The binder, a nanobody, covered a surface of PTS sugar transporter subunit IIA from Anaerolineae that is built from helices and adjoining loops. One helical stretch presents hydrophobic side chains interspersed with lysine and arginine, while another supplies an arginine and a glutamine beside a proline-containing loop. All structures and outcomes described here were computed, and no affinity was measured.

Target sequence (possibly a single domain): MEEDFDLLLSKVVLPEAVDFNLNGLSKKDETIEHLAKLLEKAGALSSATDFIYAVEEREKQGPTYMNVQVAFPHARSASVLKAAVAFGRSERGIQYDNDFGGGLAKLIFLIAIPEEMPADAYINVLKHLARLLMQGSFREAALHALDYESLIEAIKRGEELIQD

Starting nanobody: EVQLVESGGGLVQAGGSLRLSCVASGIILEDNVLAWYRQPPGNERDWVATIFAGITSYADSVKGRFTVSRDNAKNTLYLQMNSLEPEDTATYYCWDNFREIWGQGTLVTVSS

Computed backbone of the complex, before any changes:
Amino acid sequence: MEEDFDLLLSKVVLPEAVDFNLNGLSKKDETIEHLAKLLEKAGALSSATDFIYAVEEREKQGPTYMNVQVAFPHARSASVLKAAVAFGRSERGIQYDNDFGGGLAKLIFLIAIPEEMPADAYINVLKHLARLLMQGSFREAALHALDYESLIEAIKRGEELIQD
Amino acid sequence: EVQLVESGGGLVQAGGSLRLSCVASGIILEDNVLAWYRQPPGNERDWVATIFAGITSYADSVKGRFTVSRDNAKNTLYLQMNSLEPEDTATYYCWDNFREIWGQGTLVTVSS
Repeated sequence: MEEDFDLLLSKVVLPEAVDFNLNGLSKKDETIEHLAKLLEKAGALSSATDFIYAVEEREKQGPTYMNVQVAFPHARSASVLKAAVAFGRSERGIQYDNDFGGGLAKLIFLIAIPEEMPADAYINVLKHLARLLMQGSFREAALHALDYESLIEAIKRGEELIQD
Repeated sequence: EVQLVESGGGLVQAGGSLRLSCVASGIILEDNVLAWYRQPPGNERDWVATIFAGITSYADSVKGRFTVSRDNAKNTLYLQMNSLEPEDTATYYCWDNFREIWGQGTLVTVSS
């Protein structure tokens, strides 16, 4: 029997979908498109186009930006083959505005969730990410991570602090 | 089943104040991205304010006049609205971002 679906961010951030330098990008939509294409190339999406549409529809419902210069665009979609997260970093910041508010985002987590994932599991992923992003120590470590392994190590350390 | 119920709307004169409440049942609001939206008569639904783990943000049109807050013990989201203007007339909705659930709305009418 499958264990409780306990989706740790450190297990779903794909090494092929990490971009530490979003140079040349400055706006939300192009950044989401870029990160979605990385997820597709990594085998997590059957269609980047369909997933981008789902994220855009989600963005119409309310903001996925945090005042601490972090964004977490996300969608549940039939185009997602496996739960996966793309990570992007911009020193200059991405103008992450929509009709619901926003600001500059320096860390962007694009979260792809399979449509069949139970709602409780999906919400639990979002709760864990939000708690991680509340940690100034995690945000600082992610801003300065030099490679995928350093980023994953920072995520794992932050997850240990949440677990009680 | 999760349910969001707004209250506290009514008729108020310009310059007045109201506090809206959004009571959640079937969930705990803590650790969630929660927001207030409003729909003026004949218009689209507009964002008002968001609270996320104690971090707040506001639409430019309400900054300095509105305050969003949360009482975890009462499982309630609040919107304190001060210095109300006729342009604030709308049905106000609370929104649970993670669950994509809207409340039923509470009408606020600001008269001159």

Residues are numbered sequentially along each chain, without an antibody numbering scheme. In the starting model, binder D31 in CDR1 formed a salt bridge with target R131, and F52 and I55 in CDR2 lay against target A130 and M134. In CDR3, N97 hydrogen-bonded to target R58 and the P63 backbone, while F98 rested on target I123, L126 and K127. Each round was compared with the best design up to that point, called the parent.

## Round 1: F98L

F98L in CDR3 weakened predicted binding. The phenylalanine had covered target I123, L126 and K127, and the leucine variant could not be placed reliably on the target. The smaller side chain may have offered too little nonpolar surface in this particular background. The starting design remained the parent.

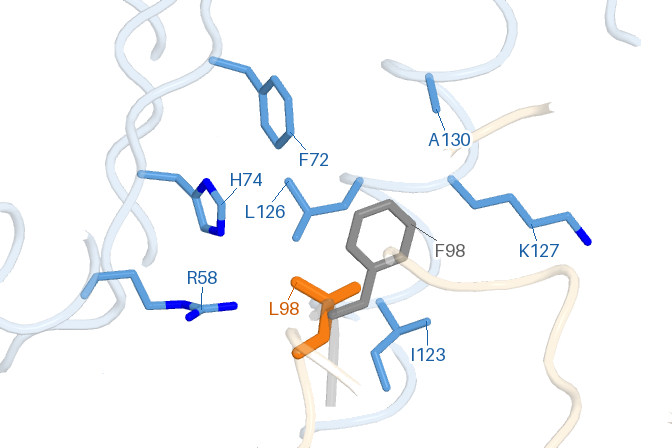
F98L is shown with target residues including I123, L126 and K127, with the old side chain in gray, the new one in orange and the target's residues in blue. Only one of the repeated predictions is pictured each time, with dashes for its possible hydrogen bonds; the text counts only contacts that most of the models share.

## Round 2: L29E and N32D

For L29E and N32D in CDR1, the finding was that predicted binding improved. Neither original residue had touched the target consistently, whereas both new carboxylates formed salt bridges with target K127. Charge complementarity with this lysine was the likely benefit, although the two contributions could not be separated. Both replacements were carried forward.

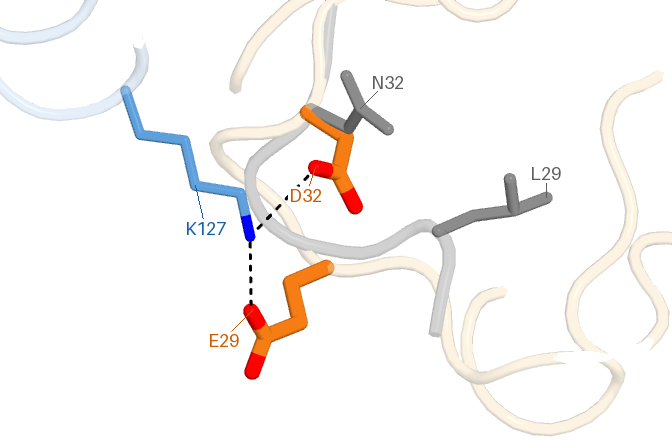
L29E and N32D are shown with target K127, the old binder being laid onto the new pose.

## Round 3: F52L and N97R

With F52L in CDR2 and N97R in CDR3, the binder was predicted to underperform the parent. F52 had lain against target A130 and M134, and N97 had hydrogen-bonded to target R58 and the P63 backbone. The variant yielded no dependable pose. An arginine near target R58 might have been repelled, but the replacements were not tested separately, and neither was kept.

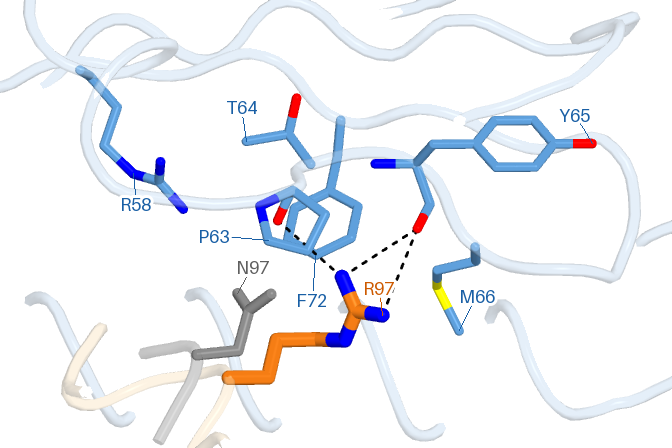
N97R is shown with target R58, P63, T64, Y65, M66 and F72.

## Round 4: D32P and S57T

D32P in CDR1 and S57T in CDR2 together lowered predicted binding. In the parent, D32 paired with target K127 and S57 touched target N67; the variant's placement was uncertain. Proline removes the charge and restricts the backbone, so it may have distorted CDR1, though its effect was not isolated. The parent was retained.

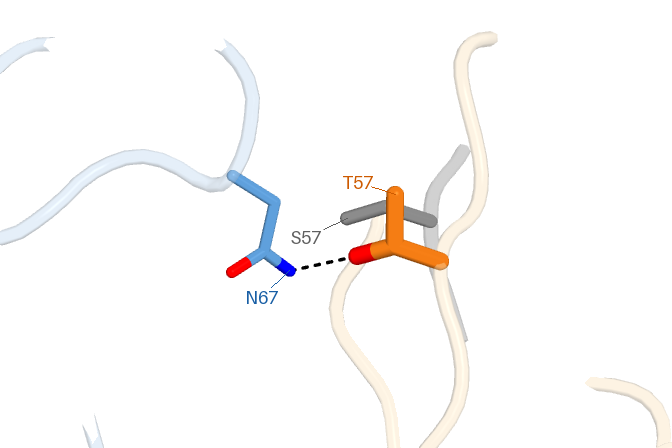
S57T is shown with target N67.

## Round 5: N97E and F98K

The result for N97E and F98K in CDR3 was that predicted binding deteriorated sharply. These replacements put charges where the parent had hydrogen bonds to target R58 and P63 and a ring against target F72, L126, K127 and A130. No trustworthy pose emerged. Burying charges is costly, and a lysine next to target K127 would plausibly add repulsion. Both were discarded.

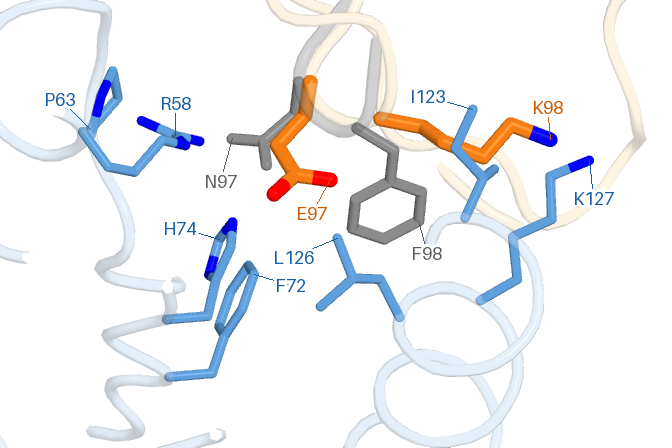
N97E and F98K are shown with target residues including R58, F72, L126 and K127, the variant being laid onto the earlier design's pose.

## Round 6: E29S and E100A

Carrying E29S in CDR1 and E100A in CDR3, the binder outperformed the parent in the prediction. Serine gave up the salt bridge to target K127 and only grazed it. Alanine gave up the bridge to target R58 but sat against target R58 and Q61, while binder W95 gained contact with target R58 and binder W102 with target P63. A closer fit may have outweighed the lost ion pairs. The variant became the parent.

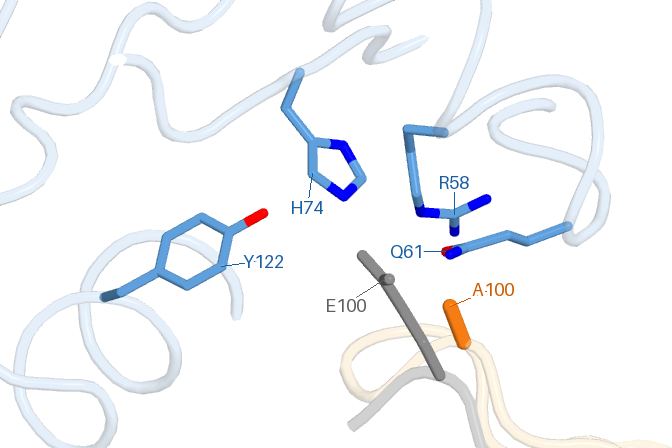
E100A is shown with target R58, Q61, H74 and Y122.

## Round 7: V33F and F98L

V33F in CDR1 and F98L in CDR3 strengthened predicted binding. V33 had scarcely reached target A130, whereas the new ring lay against target M66. L98 kept the contacts with target F72, L126 and K127 but not A130. Binder W95 also lost touch with target R58, and binder N97 with target F72.

F98L alone had been unfavorable in round 1, so the new ring may have compensated, although the background had also changed. Both replacements were kept.

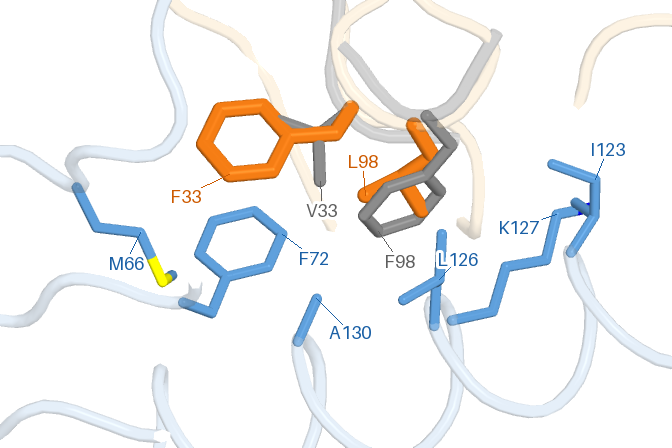
F98L and V33F are shown with target residues including M66, F72, L126 and K127.

## Round 8: N97M

For N97M in CDR3, the conclusion was that predicted binding improved. Methionine preserved the backbone hydrogen bond to target R58 and exchanged the hydrogen bond to the target P63 backbone for contacts with target T64 and F72. This single replacement suggested that the site was better served by a flexible nonpolar side chain than by a short polar one. It was carried forward.

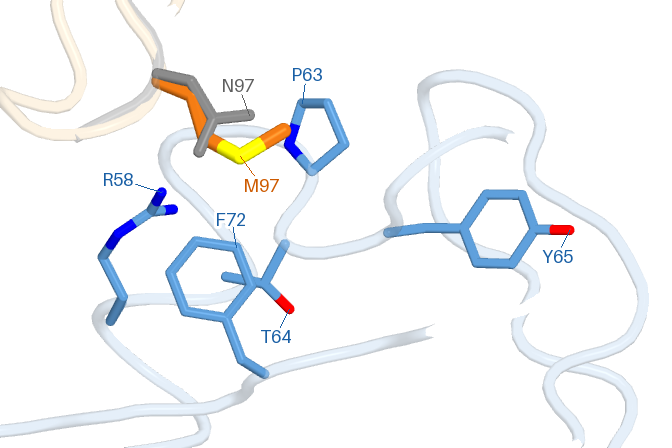
N97M is shown with target R58, P63, T64, Y65 and F72.

## Round 9: D32N and L98I

With D32N in CDR1 and L98I in CDR3, the binder was predicted to roughly match the parent. The neutral asparagine lost the salt bridge and merely brushed target K127. Isoleucine added target I123 to the existing contacts with target F72, L126 and K127. Either both effects were small or they offset one another, and the parent stood.

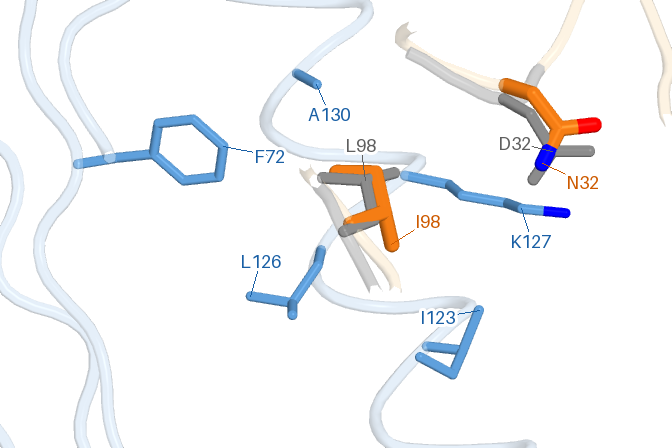
L98I and D32N are shown with target F72, I123, L126, K127 and A130.

## Round 10: D31E and L98I

D31E in CDR1 with L98I in CDR3 left predicted binding essentially unchanged. The longer glutamate maintained the salt bridge to target R131 but no longer lay against target K127, and isoleucine again reached target I123. Both replacements conserved side-chain character, which probably explained the tolerance. Neither was adopted.

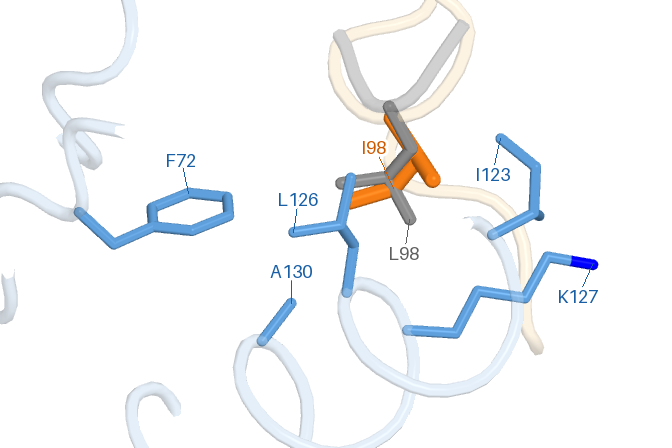
L98I is shown with target F72, I123, L126, K127 and A130.

## Round 11: F52L and A53D

The outcome for F52L and A53D in CDR2 was that predicted binding improved. Leucine covered target A130, R131 and M134, as phenylalanine had. A53 had made no consistent contact, but aspartate lay against target R131 and formed a salt bridge with it, while binder D31 switched its bridge from target R131 to K127. Giving each basic residue nearby acidic partners plausibly helped, though A53D was not tested alone. Both were carried forward.

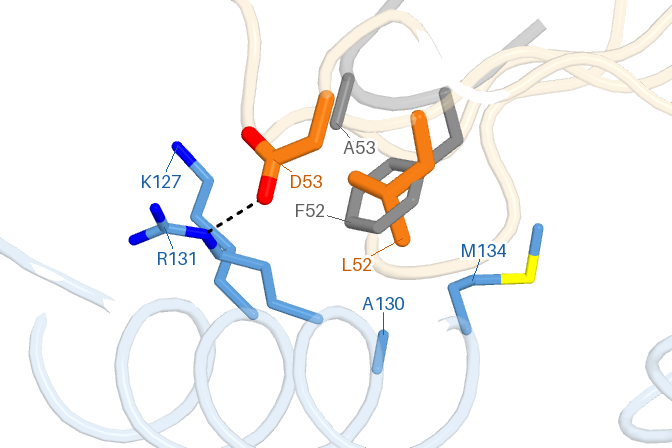
F52L and A53D are shown with target K127, A130, R131 and M134.

## Round 12: S29E

With S29E in CDR1, the binder's predicted performance was about level with the parent's. Glutamate restored a salt bridge to target K127, which serine had hardly touched. Binder D31 and D32 already paired with that lysine, so a further acid was probably redundant. Serine was retained.

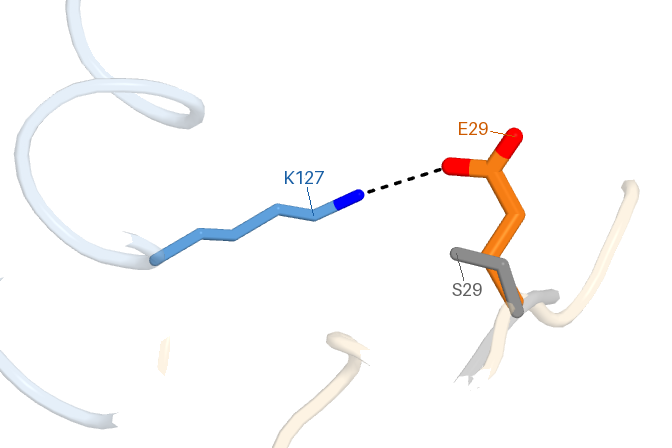
S29E is shown with target K127.

## Round 13: D32W and M97D

D32W in CDR1 and M97D in CDR3 greatly weakened predicted binding. Tryptophan lost the salt bridge to target K127 and found no stable contact. D97 formed a bridge to target R58 and still touched target F72, but lost the backbone hydrogen bond and the contact with target T64. Neighboring contacts shifted too, with binder L52 leaving target M134 and binder L98 moving from target F72 toward I123.

Since losing the D32 charge had been tolerated in round 9, tryptophan's bulk or a carboxylate beside an aromatic ring seemed the likelier cause. The variant was dropped.

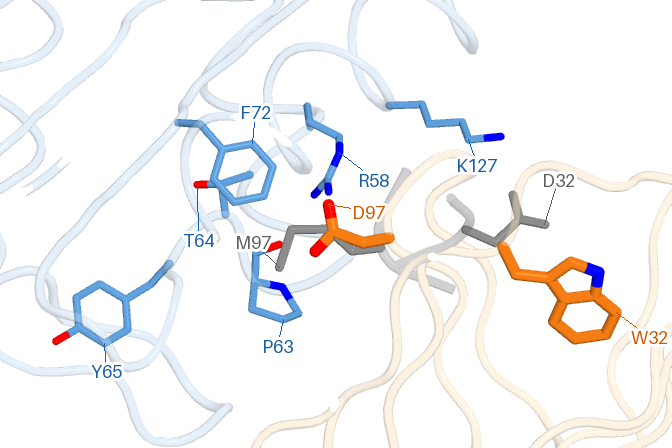
M97D and D32W are shown with target residues including R58, T64, F72 and K127.

## Round 14: L52Q and D53L

For L52Q and D53L in CDR2, the finding was that predicted binding deteriorated severely. Glutamine stayed against target A130 and R131 but lost M134, and L53 touched target R131 without a salt bridge. Binder I55 also left target M134, although binder F33 reached it. The pair put a polar group at a nonpolar patch and a hydrocarbon beside a charge, probably a mismatch at both sites. The parent was kept.

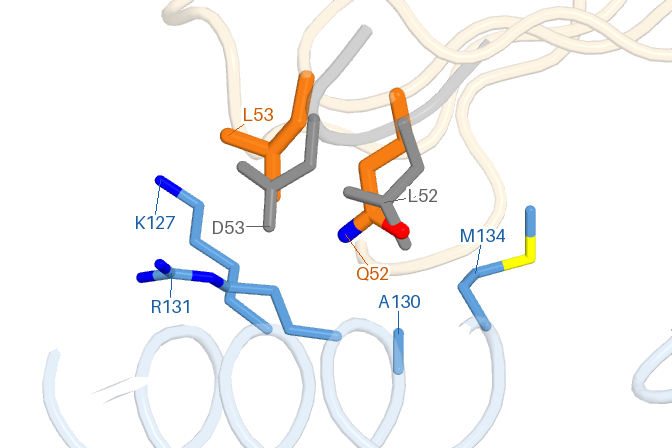
L52Q and D53L are shown with target K127, A130, R131 and M134.

## Round 15: L98I and R99N

With L98I and R99N in CDR3, the binder was predicted to perform about as well as the parent. Isoleucine once more added contact with target I123. Asparagine removed a positive charge close to target K127 and only skimmed target I123. Relieving this apparent repulsion brought no evident gain, perhaps because nearby acids already offset it. Neither replacement was retained.

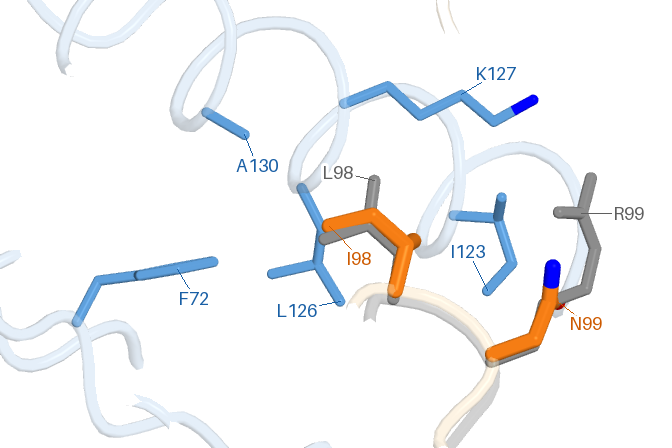
L98I and R99N are shown with target F72, I123, L126, K127 and A130.

## Round 16: E30D, G54D and S57T

E30D in CDR1, together with G54D and S57T in CDR2, strengthened predicted binding. Positions 30 and 54 made no persistent contact before or after. T57 lightly touched target V68 and M134, where serine had made no steady contact, and binder F33 gained contact with target M134. These small changes did not clearly explain the result; loop shape or added negative charge near a basic surface may have contributed. All three were carried forward.

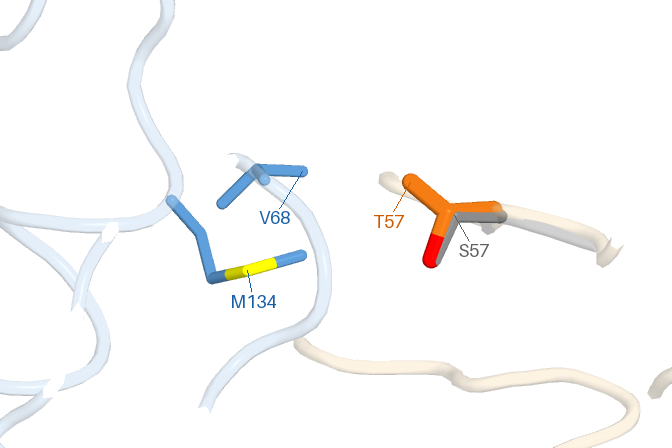
S57T is shown with target V68 and M134.

## Round 17: D53Y, I55L and W95S

The result for D53Y and I55L in CDR2 with W95S in CDR3 was that predicted binding declined. Tyrosine exchanged the salt bridge to target R131 for a hydrogen bond, and L55 kept the contact with target M134. Serine lost the tryptophan's contacts with target G62 and P63. Binder M97 shifted from target T64 and F72 to P63, and binder A100 left target R58. The lost ion pair and the uncovered loop could both have mattered, and the parent was retained.

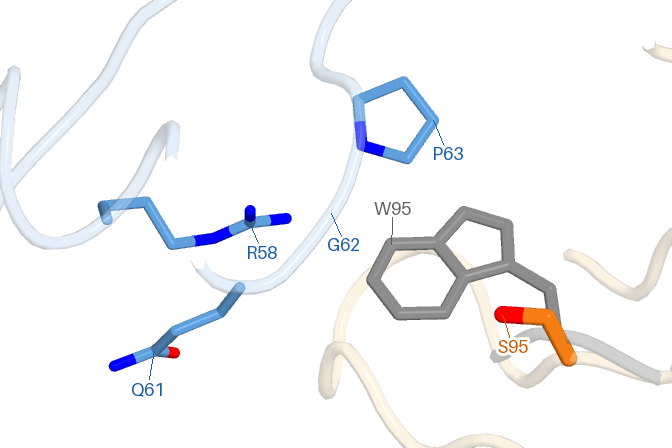
W95S is shown with target R58, Q61, G62 and P63.

## Round 18: F33Y, W95I and L98A

With F33Y in CDR1 and W95I and L98A in CDR3, the binder approximately matched the parent in the prediction. Tyrosine kept target M66 and traded M134 for F72 and A130. I95 still touched target P63 but not G62, while A98 only grazed the patch that leucine had covered. Binder M97 again moved to target P63, and binder R45 lost its backbone hydrogen bond with target G101. Tyrosine may have made up for the smaller residue at 98. The variant was not adopted.

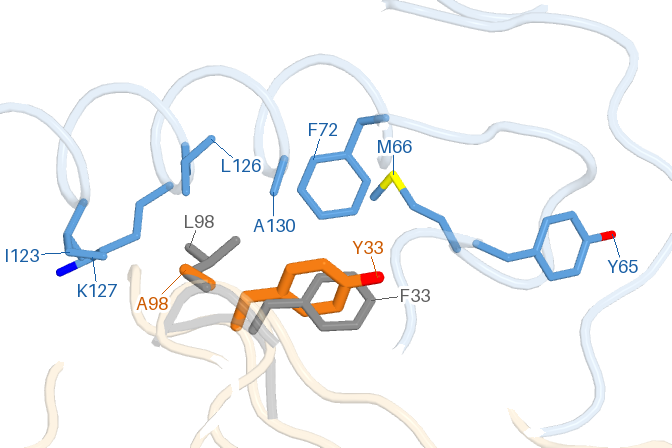
L98A and F33Y are shown with target residues including M66, F72, L126 and A130.

## Best design and target preferences

The best design came from round 16. It was predicted to bind far better than the starting nanobody, and its interface was modelled with confidence.

Final sequence: EVQLVESGGGLVQAGGSLRLSCVASGIISDDDFLAWYRQPPGNERDWVATILDDITTYADSVKGRFTVSRDNAKNTLYLQMNSLEPEDTATYYCWDMLRAIWGQGTLVTVSS

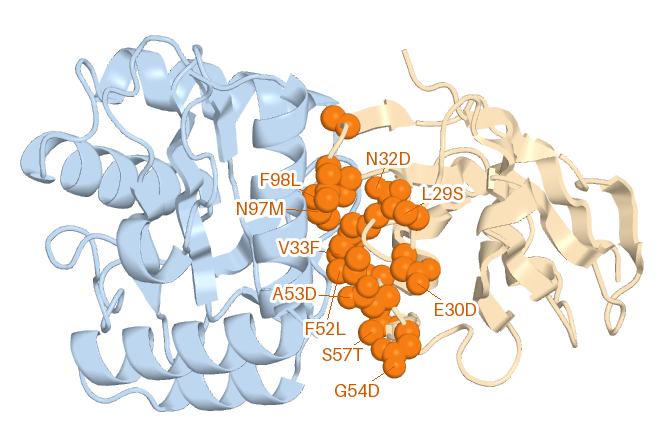
The final complex is shown with the target in pale blue, the binder in pale orange and the side chains that differ from the start as orange spheres.

The predictions favored a nonpolar center with acidic residues alongside. Methionine at binder position 97, against target T64, M66 and F72, had the most direct support. An aromatic ring at 33 covered target M66, and hydrophobic residues at 52 and 55 covered target M134. Position 98, facing target F72, L126 and K127, accepted several nonpolar side chains, depending on the background. Tryptophan or isoleucine at 95 covered target P63, and alanine at 100 fitted against target R58 and Q61. Framework residues Y37, R45, W47 and W102 extended the interface over the target's loops.

The favored charge pattern placed aspartates at binder positions 31 and 32 near target K127 and at 53 near target R131. Salt bridges were not uniformly useful, since an extra acid at 29 added nothing and the bridge from 100 was dispensable. The predictions argued against charged residues at 97, lysine at 98, proline or tryptophan at 32, glutamine at 52, serine at 95 and loss of the acid at 53, although each of these was tested only alongside other replacements.